Student: The target is the CRISPR-associated endoribonuclease Cas2, with this sequence: MYLIVVYDVDVSRVNSVRKTLRQFLNWIQNSVFEGELAESDFLELKDRLKKITKGEDSIIFFKFKAKYSFEKIIVGKDKSPVDNLI

The starting design is a 94-residue minibinder: DKAKERLISKLNQLIEILREGLKTGDIEAMIRKVEEVFPEMERVVAEANDRKLRRLVKALKRAVMYYLEEADIDPDVGIEIAIEIVEQAIEFLQ

Predicted starting complex, target first:
């Protein structure tokens, strides 16, 4: 499945949430991640996020059946040759 | 659930704006109209005093505007992604 994740998390926990999301998804901008995950990885991600968040935090997943073609999302700037994954 | 129905109505309006932008190619005019709809949705959820709906609208605004203005991708692809984000939100509310 393809996911877009938007979060609004207290500053004391935001680094942990961001670190967790980076293990599964790609950061695209402030409080937004995206990527393709298997169902089992999505369930693991949710479980890990539940352990490090509180009720005042918000994490919203937009789930998609069809994978979008993101293979050509290239910023118009030069990228380092060693950074070939986003 | 009058707030949900009003929010769904605004989300459908947003889809129409996005589809019109895709059809005409007038991206700048489309973005201006999109930017006018979000304050209306924010008012609906504020009047309802519904934290869940407010969070959804905030997330929609960030995701939609990213793909319309910030992502360095084909504008038509960005619009199509935005439409699917909005459709997902409608499905969630139903």
């Amino acid at each position: 499945m393809y996911l877009i994740v938007v979060y609004d998390v207290d500053v004391s926990r935001v680094n942990s949430v961001r670190k967790t999301l980076r293990q599964f998804l790609n950061w695209i901008q402030n409080s937004v991640f995206e990527g393709e995950l298997a169902e089992s990885d999505f369930l693991e991600l949710k479980d890990r996020l539940k352990k490090i968040t509180k009720g005042e935090d918000s994490i919203i997943f937009f789930k998609f059946k069809a994978k979008y073609s993101f293979e050509k999302i290239i910023v118009g700037k030069d990228k380092s040759p060693v950074d070939n994954l986003i | 659930d009058k707030a949900k129905e009003r929010l769904i109505s605004k989300l459908n309006q947003l889809i129409e704006i996005l589809r019109e932008g895709l059809k005409t190619g007038d991206i700048e005019a489309m973005i201006r109209k999109v930017e006018e709809v979000f304050p209306e949705m924010e008012r609906v959820v504020a009047e309802a005093n519904d934290r869940k709906l407010r969070r959804l609208v905030k997330a929609l605004k960030r995701a939609v505007m990213y793909y319309l203005e910030e992502a360095d991708i084909d504008p038509d692809v960005g619009i199509e992604i935005a439409i699917e984000i909005v459709e997902q939100a409608i499905e969630f509310l139903q």

Where does it sit?

Tutor: Its third and fourth helices lie against the target's strands, covering hydrophobic Ile4, Val6, Phe62 and Phe64 and reaching polar Asp8, Asn30 and Glu56. Every structure and outcome here is a computed prediction, with no binding measured. Mutations are always in the binder, and each mutant is compared with the template, the best design so far.

Student: Take Val44→Ile, Leu56→Ala, Lys58→Arg and Ile85→Ser. Val44 has no stable contact, Leu56 grazes target Ile60, Lys58 pairs with Asp8, and Ile85 rests on Ile4, Phe62 and Phe64.

Tutor: The set is predicted to be harmful, and no reliable pose emerges. A small polar serine facing three hydrophobic residues is a plausible cause, though not an isolated one.

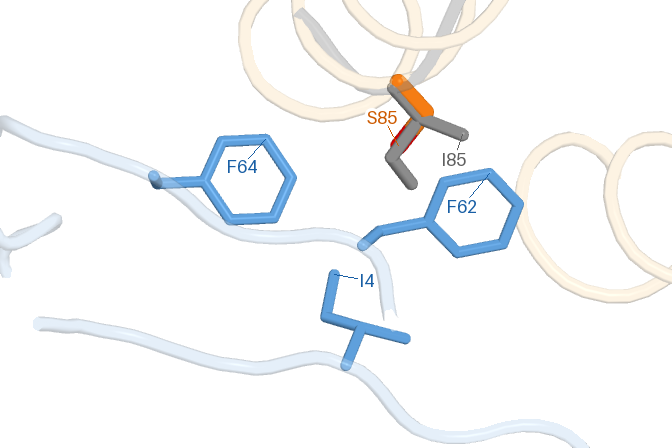
Ile85→Ser by target Ile4, Phe62 and Phe64, with the old side chain gray, the new one orange and the target's residues blue. Here and below, any dashes link polar atoms that lie close in one sampled model; the description keeps to bonds found in a majority of the models.

Student: What about Arg51→Val, Tyr67→Trp, Glu80→Arg and Ile81→Val? Arg51 brushes target Glu56, Tyr67 touches Ile4 and hydrogen-bonds to Glu34, Glu80 has no partner, and Ile81 meets Phe70.

Tutor: They are predicted to be harmless, but the template stays. In a shifted pose, Trp67 covers target Ile4 and Phe70, Val81 meets Phe64 and Phe70, and positions 51 and 80 hold nothing. Added packing may offset the lost hydrogen bond.

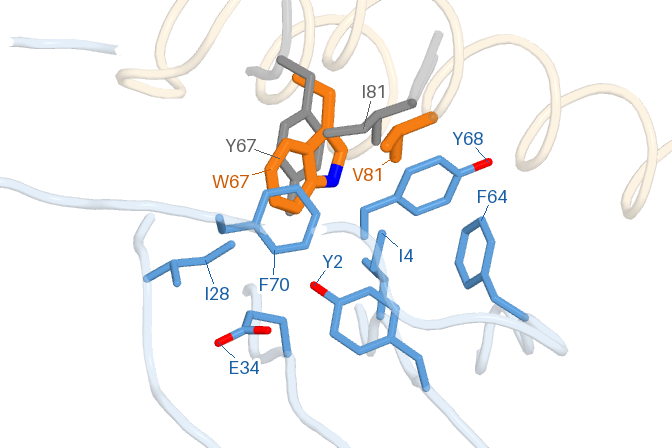
Tyr67→Trp and Ile81→Val near target Ile4, Glu34, Phe64 and Phe70.

Student: And Arg62→Gln with Glu84→Met? Arg62 hydrogen-bonds to the backbone of target Asn30, and Glu84 lies on Phe64.

Tutor: The predicted effect is neutral, so neither is kept. Gln62 trades the bond for packing on target Val6, while Met84 still lies on Phe64, apparently an even exchange.

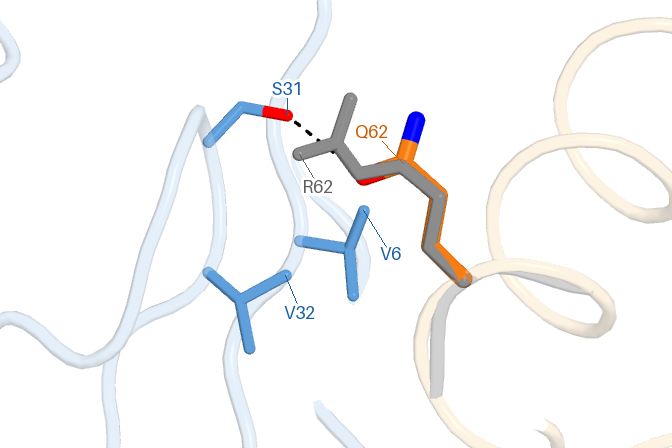
Arg62→Gln beside target Val6, Ser31 and Val32.

Student: How about Leu56→Ala with Val77→Gln? Leu56 only grazes target Ile60, and Val77 has no lasting contact.

Tutor: A large predicted gain makes this the template. Ala56 skims target Ser58 and Ile60, and Gln77 reaches Tyr68. The binder shifts, giving up some hydrophobic contacts while its Lys52 engages target Glu56 and Asp57 and its Arg55 meets Val9. A smaller residue at 56 may let the helix settle, though Gln77 could contribute too.

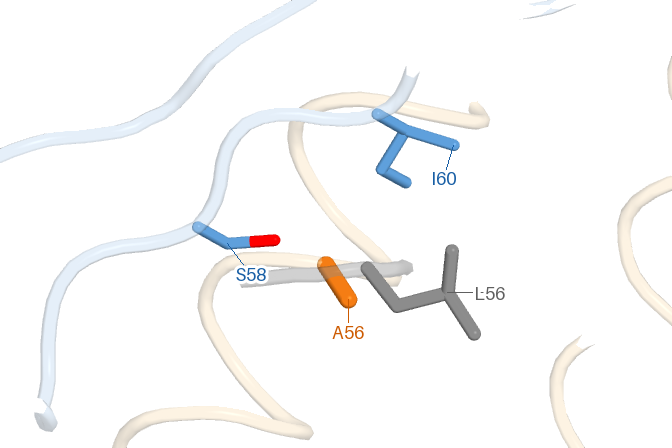
Leu56→Ala facing target Ser58 and Ile60.

Student: What do Ala63→Met and Tyr67→Phe do? Ala63 touches target Val6, while Tyr67 contacts Ile4 and Tyr68 and bonds to Glu34.

Tutor: They are expected to reduce affinity sharply, leaving no trustworthy pose. Phenylalanine lacks the bonding hydroxyl and methionine may fit poorly, but the two effects cannot be separated.

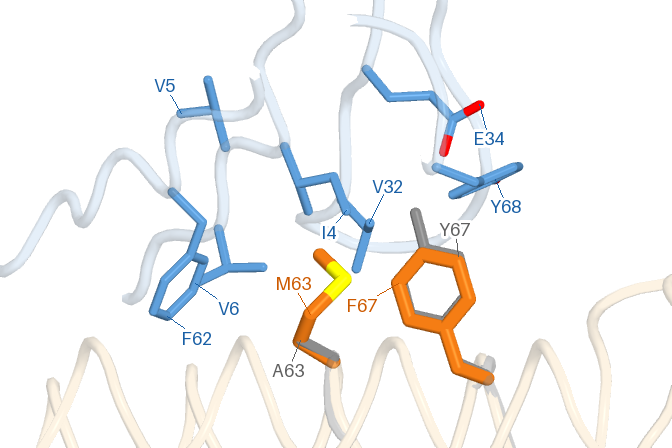
Tyr67→Phe and Ala63→Met near target Ile4, Val6, Glu34 and Tyr68.

Student: Suppose we take Tyr67→Met and Ile85→Leu. Tyr67 has those same partners, and Ile85 now touches just target Phe62.

Tutor: That is a large predicted loss, and the binder's placement becomes uncertain. Both replacements are hydrophobic, so ring shape at 67 or branching at 85 may matter beyond greasiness.

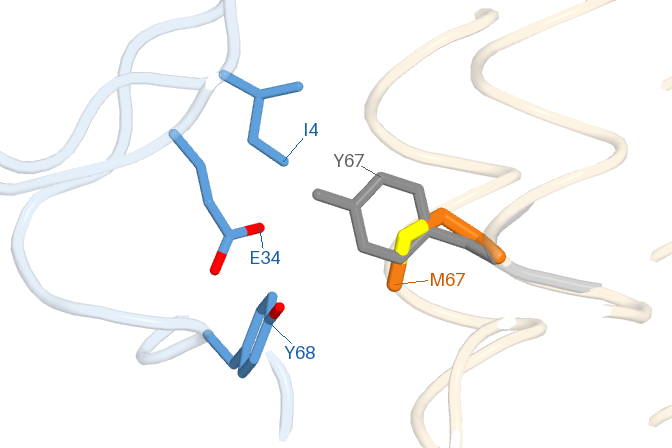
Tyr67→Met beside target Ile4, Glu34 and Tyr68.

Student: And Lys58→Arg with Ala63→Leu? Lys58 currently leans on target Asp8, and Ala63 on Val6.

Tutor: The pair is predicted to be helpful and is carried forward. Arg58 forms a salt bridge with target Asp8, and Leu63 spans Ile4, Val6, Val32 and Phe62, probably filling space that alanine leaves empty. Binder Tyr67 loses target Glu34 and Tyr68, so its hydrogen bond seems dispensable.

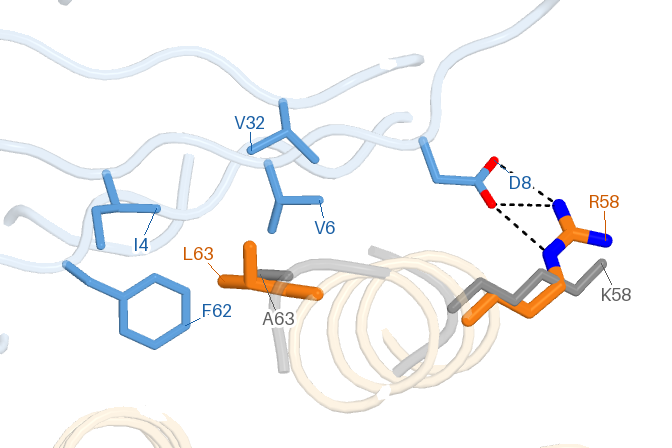
Ala63→Leu and Lys58→Arg among target Ile4, Val6, Asp8, Val32 and Phe62.

Student: Consider Arg55→His, Tyr66→Lys, Ile81→Phe and Ile85→Phe. Arg55 pairs with target Asp8 and bonds to the Val9 and Glu56 backbones. Tyr66 covers Ile28 and Gln29, Ile81 touches Tyr68, and Ile85 touches Phe62.

Tutor: The predicted effect is strongly negative. The pose moves, His55 bonds to target Ser58, both phenylalanines gain partners, and Lys66 holds nothing. Binder residues 55, 58 and 62 all lose their salt bridges to target Asp8, which extra packing apparently cannot repay.

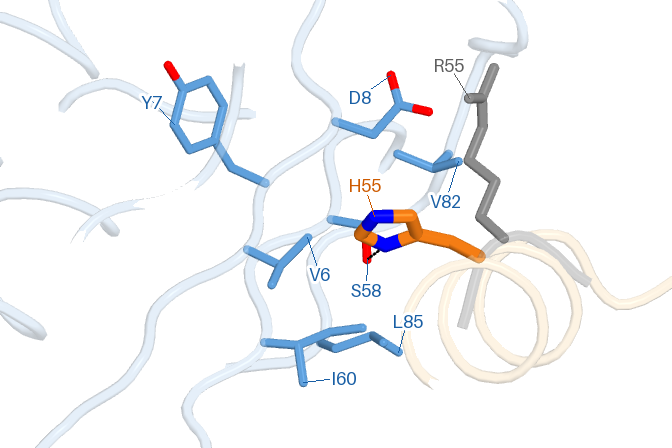
Arg55→His near target Val6, Asp8, Ser58 and Ile60.

Student: What of Ile83→Leu and Ile85→Ser? Ile83 has no steady partner on the target, and Ile85 sits on Phe62.

Tutor: Expect a steep predicted loss, with no dependable pose. Serine would strip hydrophobic cover from target Phe62, although Leu83 might also disturb the binder's own packing.

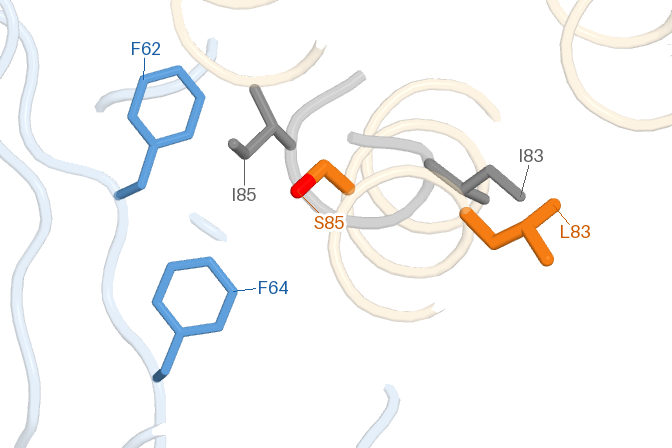
Ile85→Ser and Ile83→Leu with target Phe62 and Phe64.

Student: How do Arg62→Tyr and Asp76→Glu fare? Arg62 now pairs with target Asp8, bonds to the Tyr7 backbone and touches Ser31. Asp76 makes no stable contact.

Tutor: They are predicted to be harmful. Tyr62 merely brushes target Ser31, and Glu76 stays unengaged. New contacts form elsewhere, with target Lys79 and Val82, but the polar bonds lost at 62 probably matter more.

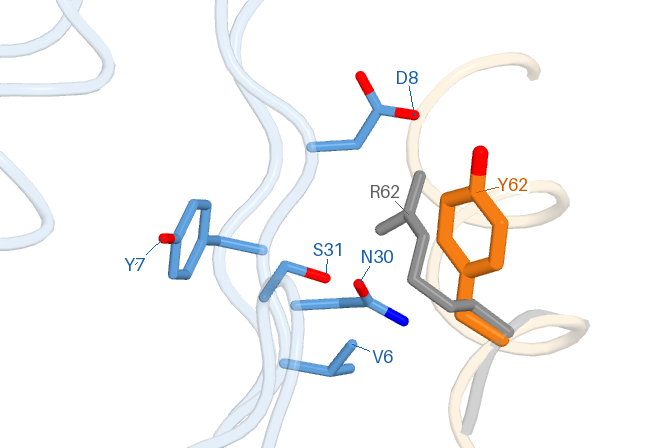
Arg62→Tyr beside target Tyr7, Asp8 and Ser31.

Student: Then Lys52→Glu, Ala59→Gly, Leu60→Trp and Glu80→Pro? Lys52 touches target Glu56 and bonds to the Asp57 and Ile86 backbones. Ala59 meets Val6, Leu60 grazes Phe62, and Glu80 lies on Phe70.

Tutor: Predicted affinity falls heavily, and no pose is convincing. Glu52 would face acidic neighbours, glycine and proline tend to destabilize helices, and tryptophan is bulky, so any could be responsible.

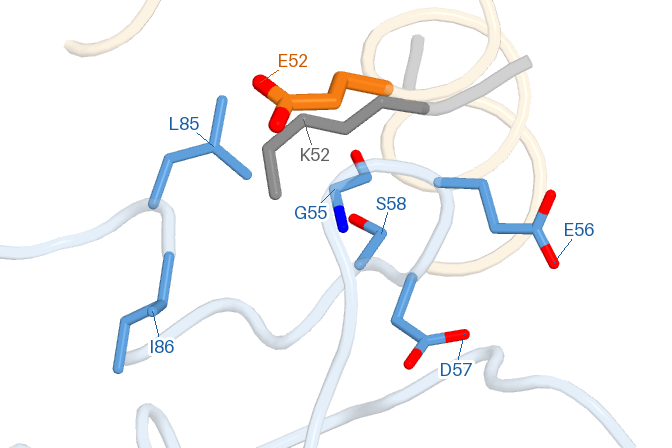
Lys52→Glu near target Glu56, Asp57 and Ile86.

Student: What happens with Asp76→Glu and Phe92→Met? Asp76 still has no partner, while Phe92 contacts target Ile60, Phe62 and Asn84.

Tutor: They are expected to enhance affinity, and both enter the template. Met92 keeps target Ile60 and Phe62, Glu76 remains free, and binder Ile81 leaves target Tyr68. A flexible methionine may fit more easily, but the contacts do not really explain the gain.

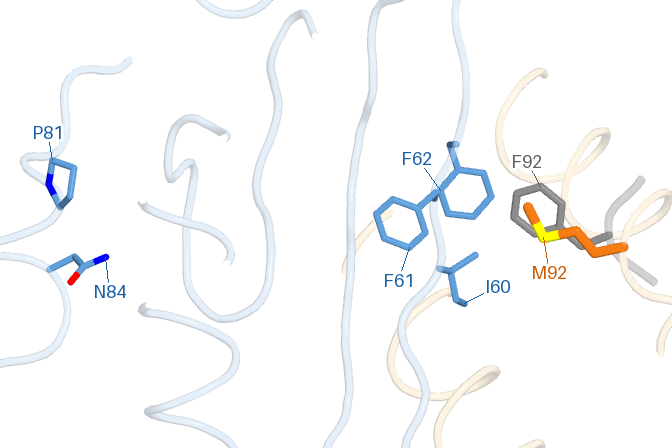
Phe92→Met against target Ile60, Phe62 and Asn84.

Student: And Arg51→Lys with Ala89→Ile? Arg51 skims target Glu56, and Ala89 skims Phe62.

Tutor: The predicted loss is large, even though Lys51 settles on target Glu56 and Ile89 on Ile60 and Phe62. The pose shifts, perhaps because a rigid, branched isoleucine wedges the surfaces apart.

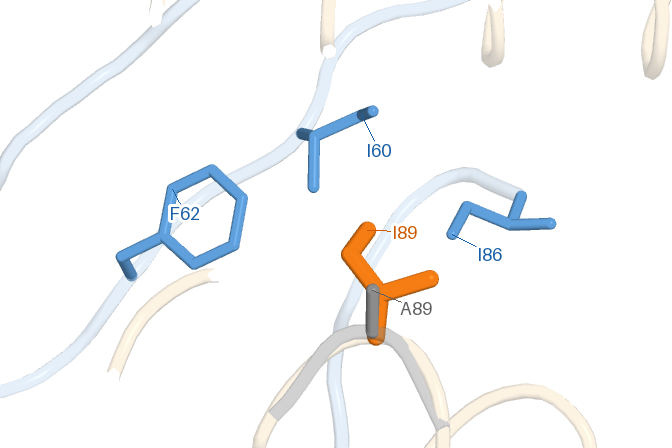
Ala89→Ile facing target Ile60 and Phe62.

Student: Take Arg55→Met, Arg62→Ile, Tyr67→Phe and Gln88→His. Both arginines pair with target Asp8, and Arg55 also with Asp10. Tyr67 touches Ile4, and Gln88 rests on Phe62 and bonds to the Lys63 backbone.

Tutor: This mutant is predicted to be very harmful and has no reliable placement. Putting hydrophobic residues in place of two arginines at an acidic patch is the likeliest reason.

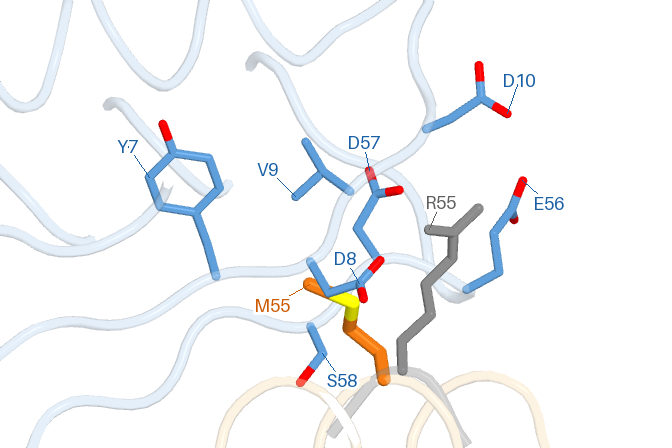
Arg55→Met near target Asp8, Val9, Asp10 and Glu56.

Student: What about Arg55→Ala and Tyr66→Gln? Arg55 holds those aspartates and the backbones of target Val9 and Glu56, and Tyr66 lies over Ile28 and Gln29.

Tutor: The predicted effect is severely negative, with the pose unresolved. Alanine cannot make arginine's side-chain bonds, though losing the ring at 66 may add to the cost.

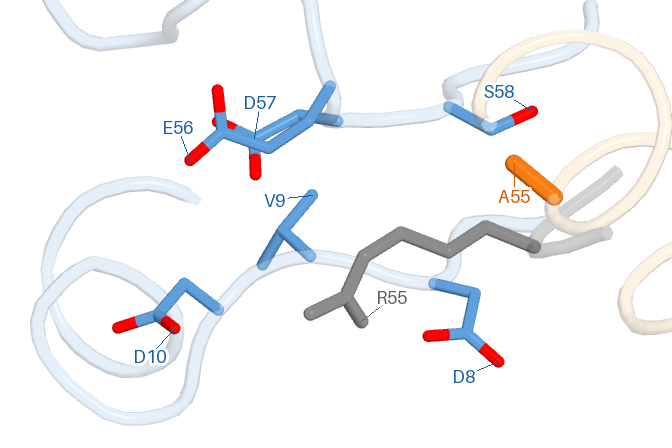
Arg55→Ala beside target Asp8, Asp10 and Glu56.

Student: How about Lys52→Glu, Arg58→Glu, Tyr67→Pro and Ile85→Val? Lys52 engages target Glu56 and Asp57, Arg58 pairs with Asp8, Tyr67 meets Ile4, and Ile85 meets Phe62.

Tutor: They are expected to reduce affinity greatly, and no credible pose forms. Two new negative charges probably repel the target's acids, and proline may break the third helix.

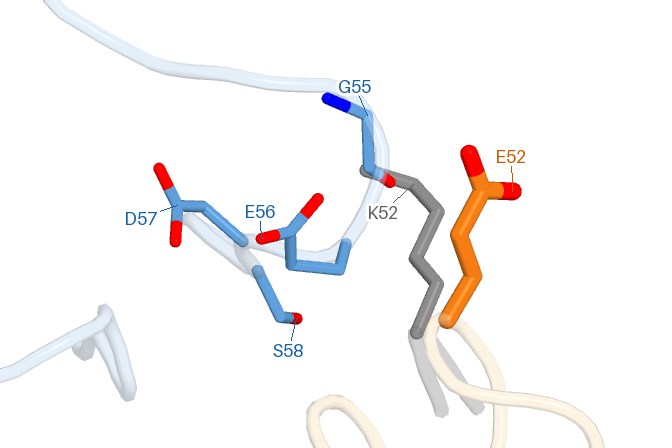
Lys52→Glu near target Gly55, Glu56 and Asp57.

Student: And Tyr67→Phe with Gln88→Met? Tyr67 touches target Ile4, while Gln88 contacts Phe62 and the Lys63 backbone.

Tutor: It is a predicted loss. Phe67 covers target Ile4 and Phe70, and Met88 covers Phe62 and Phe64, which binder Glu84 leaves. Methionine cannot keep the backbone hydrogen bond, a possible cause, though Phe67 may share responsibility.

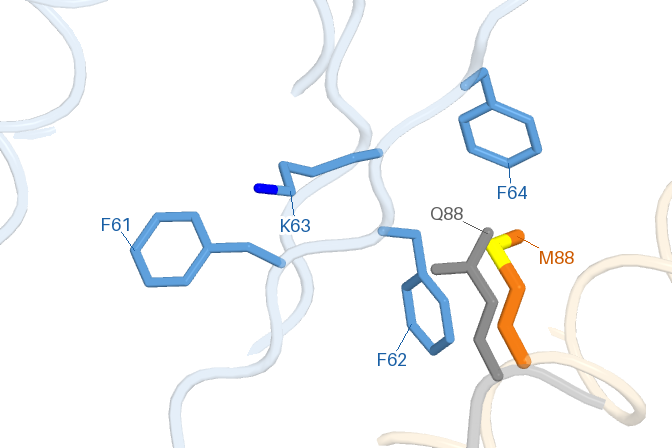
Gln88→Met beside target Phe62, Lys63 and Phe64.

Student: What do Arg51→Lys, Ala56→Thr, Arg62→Asn and Ala89→Met do? Arg51 brushes target Glu56, Ala56 brushes Ser58 and Ile60, and Ala89 brushes Phe62. Arg62 holds Asp8, Ser31 and the Tyr7 backbone.

Tutor: They are predicted to be helpful, giving a new template with a shifted pose. Lys51 lies on target Glu56, Thr56 bonds to Ser58 and touches Leu85, and Asn62 bonds to Gln29 and the Asn30 backbone. Met89 only skims the target. The new hydrogen bonds may compensate for the lost salt bridge. Since Lys51 is tolerated here, Ile89 looks the likelier cause of that earlier pair's loss.

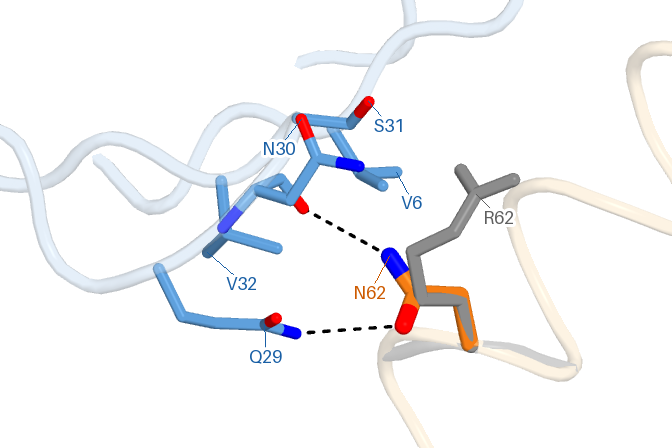
Arg62→Asn near target Gln29, Asn30 and Ser31.

Student: Which design is best overall?

Tutor: This one, with a confidently modelled interface and a large predicted gain over the start: DKAKERLISKLNQLIEILREGLKTGDIEAMIRKVEEVFPEMERVVAEANDKKLRRTVRALKNLVMYYLEEADIDPEQGIEIAIEIVEQMIEMLQ

It carries Lys51, Thr56, Arg58, Asn62, Leu63, Glu76, Gln77, Met89 and Met92.

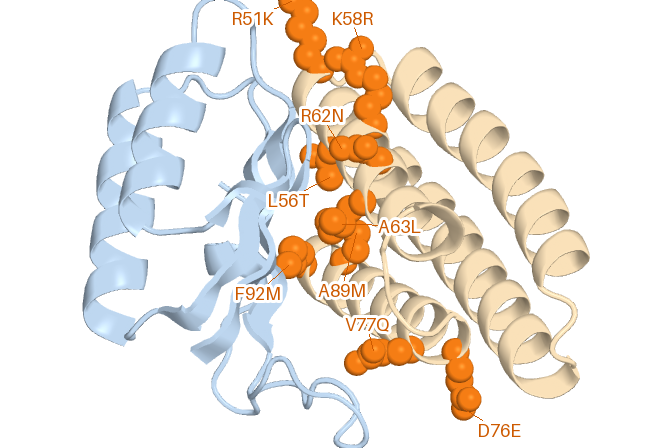
The whole final complex, with the target pale blue, the binder pale orange and side chains that differ from the start as orange spheres.

Student: So what does this target want from a binder?

Tutor: The predictions favor positive side chains at binder positions 52, 55 and 58, facing target Asp8, Asp10, Glu56 and Asp57. They favor well-fitted hydrophobic residues over the strands: Leu63 among target Ile4, Val6, Val32 and Phe62, Ile85 on Phe62, and Met92 by Ile60. Aromatic rings seem to suit binder 66 and 67, and hydrogen bonders suit the margins, with Thr56 at target Ser58, Asn62 at Gln29 and Asn30, and Gln88 at the Lys63 backbone.

They disfavor acids at binder 52 and 58, replacing Arg55 or Ile85, a branched residue at 89, and proline or glycine in the contacting helices. Because mutations come in groups, each preference is an inference, and extra contacts alone do not ensure a predicted gain.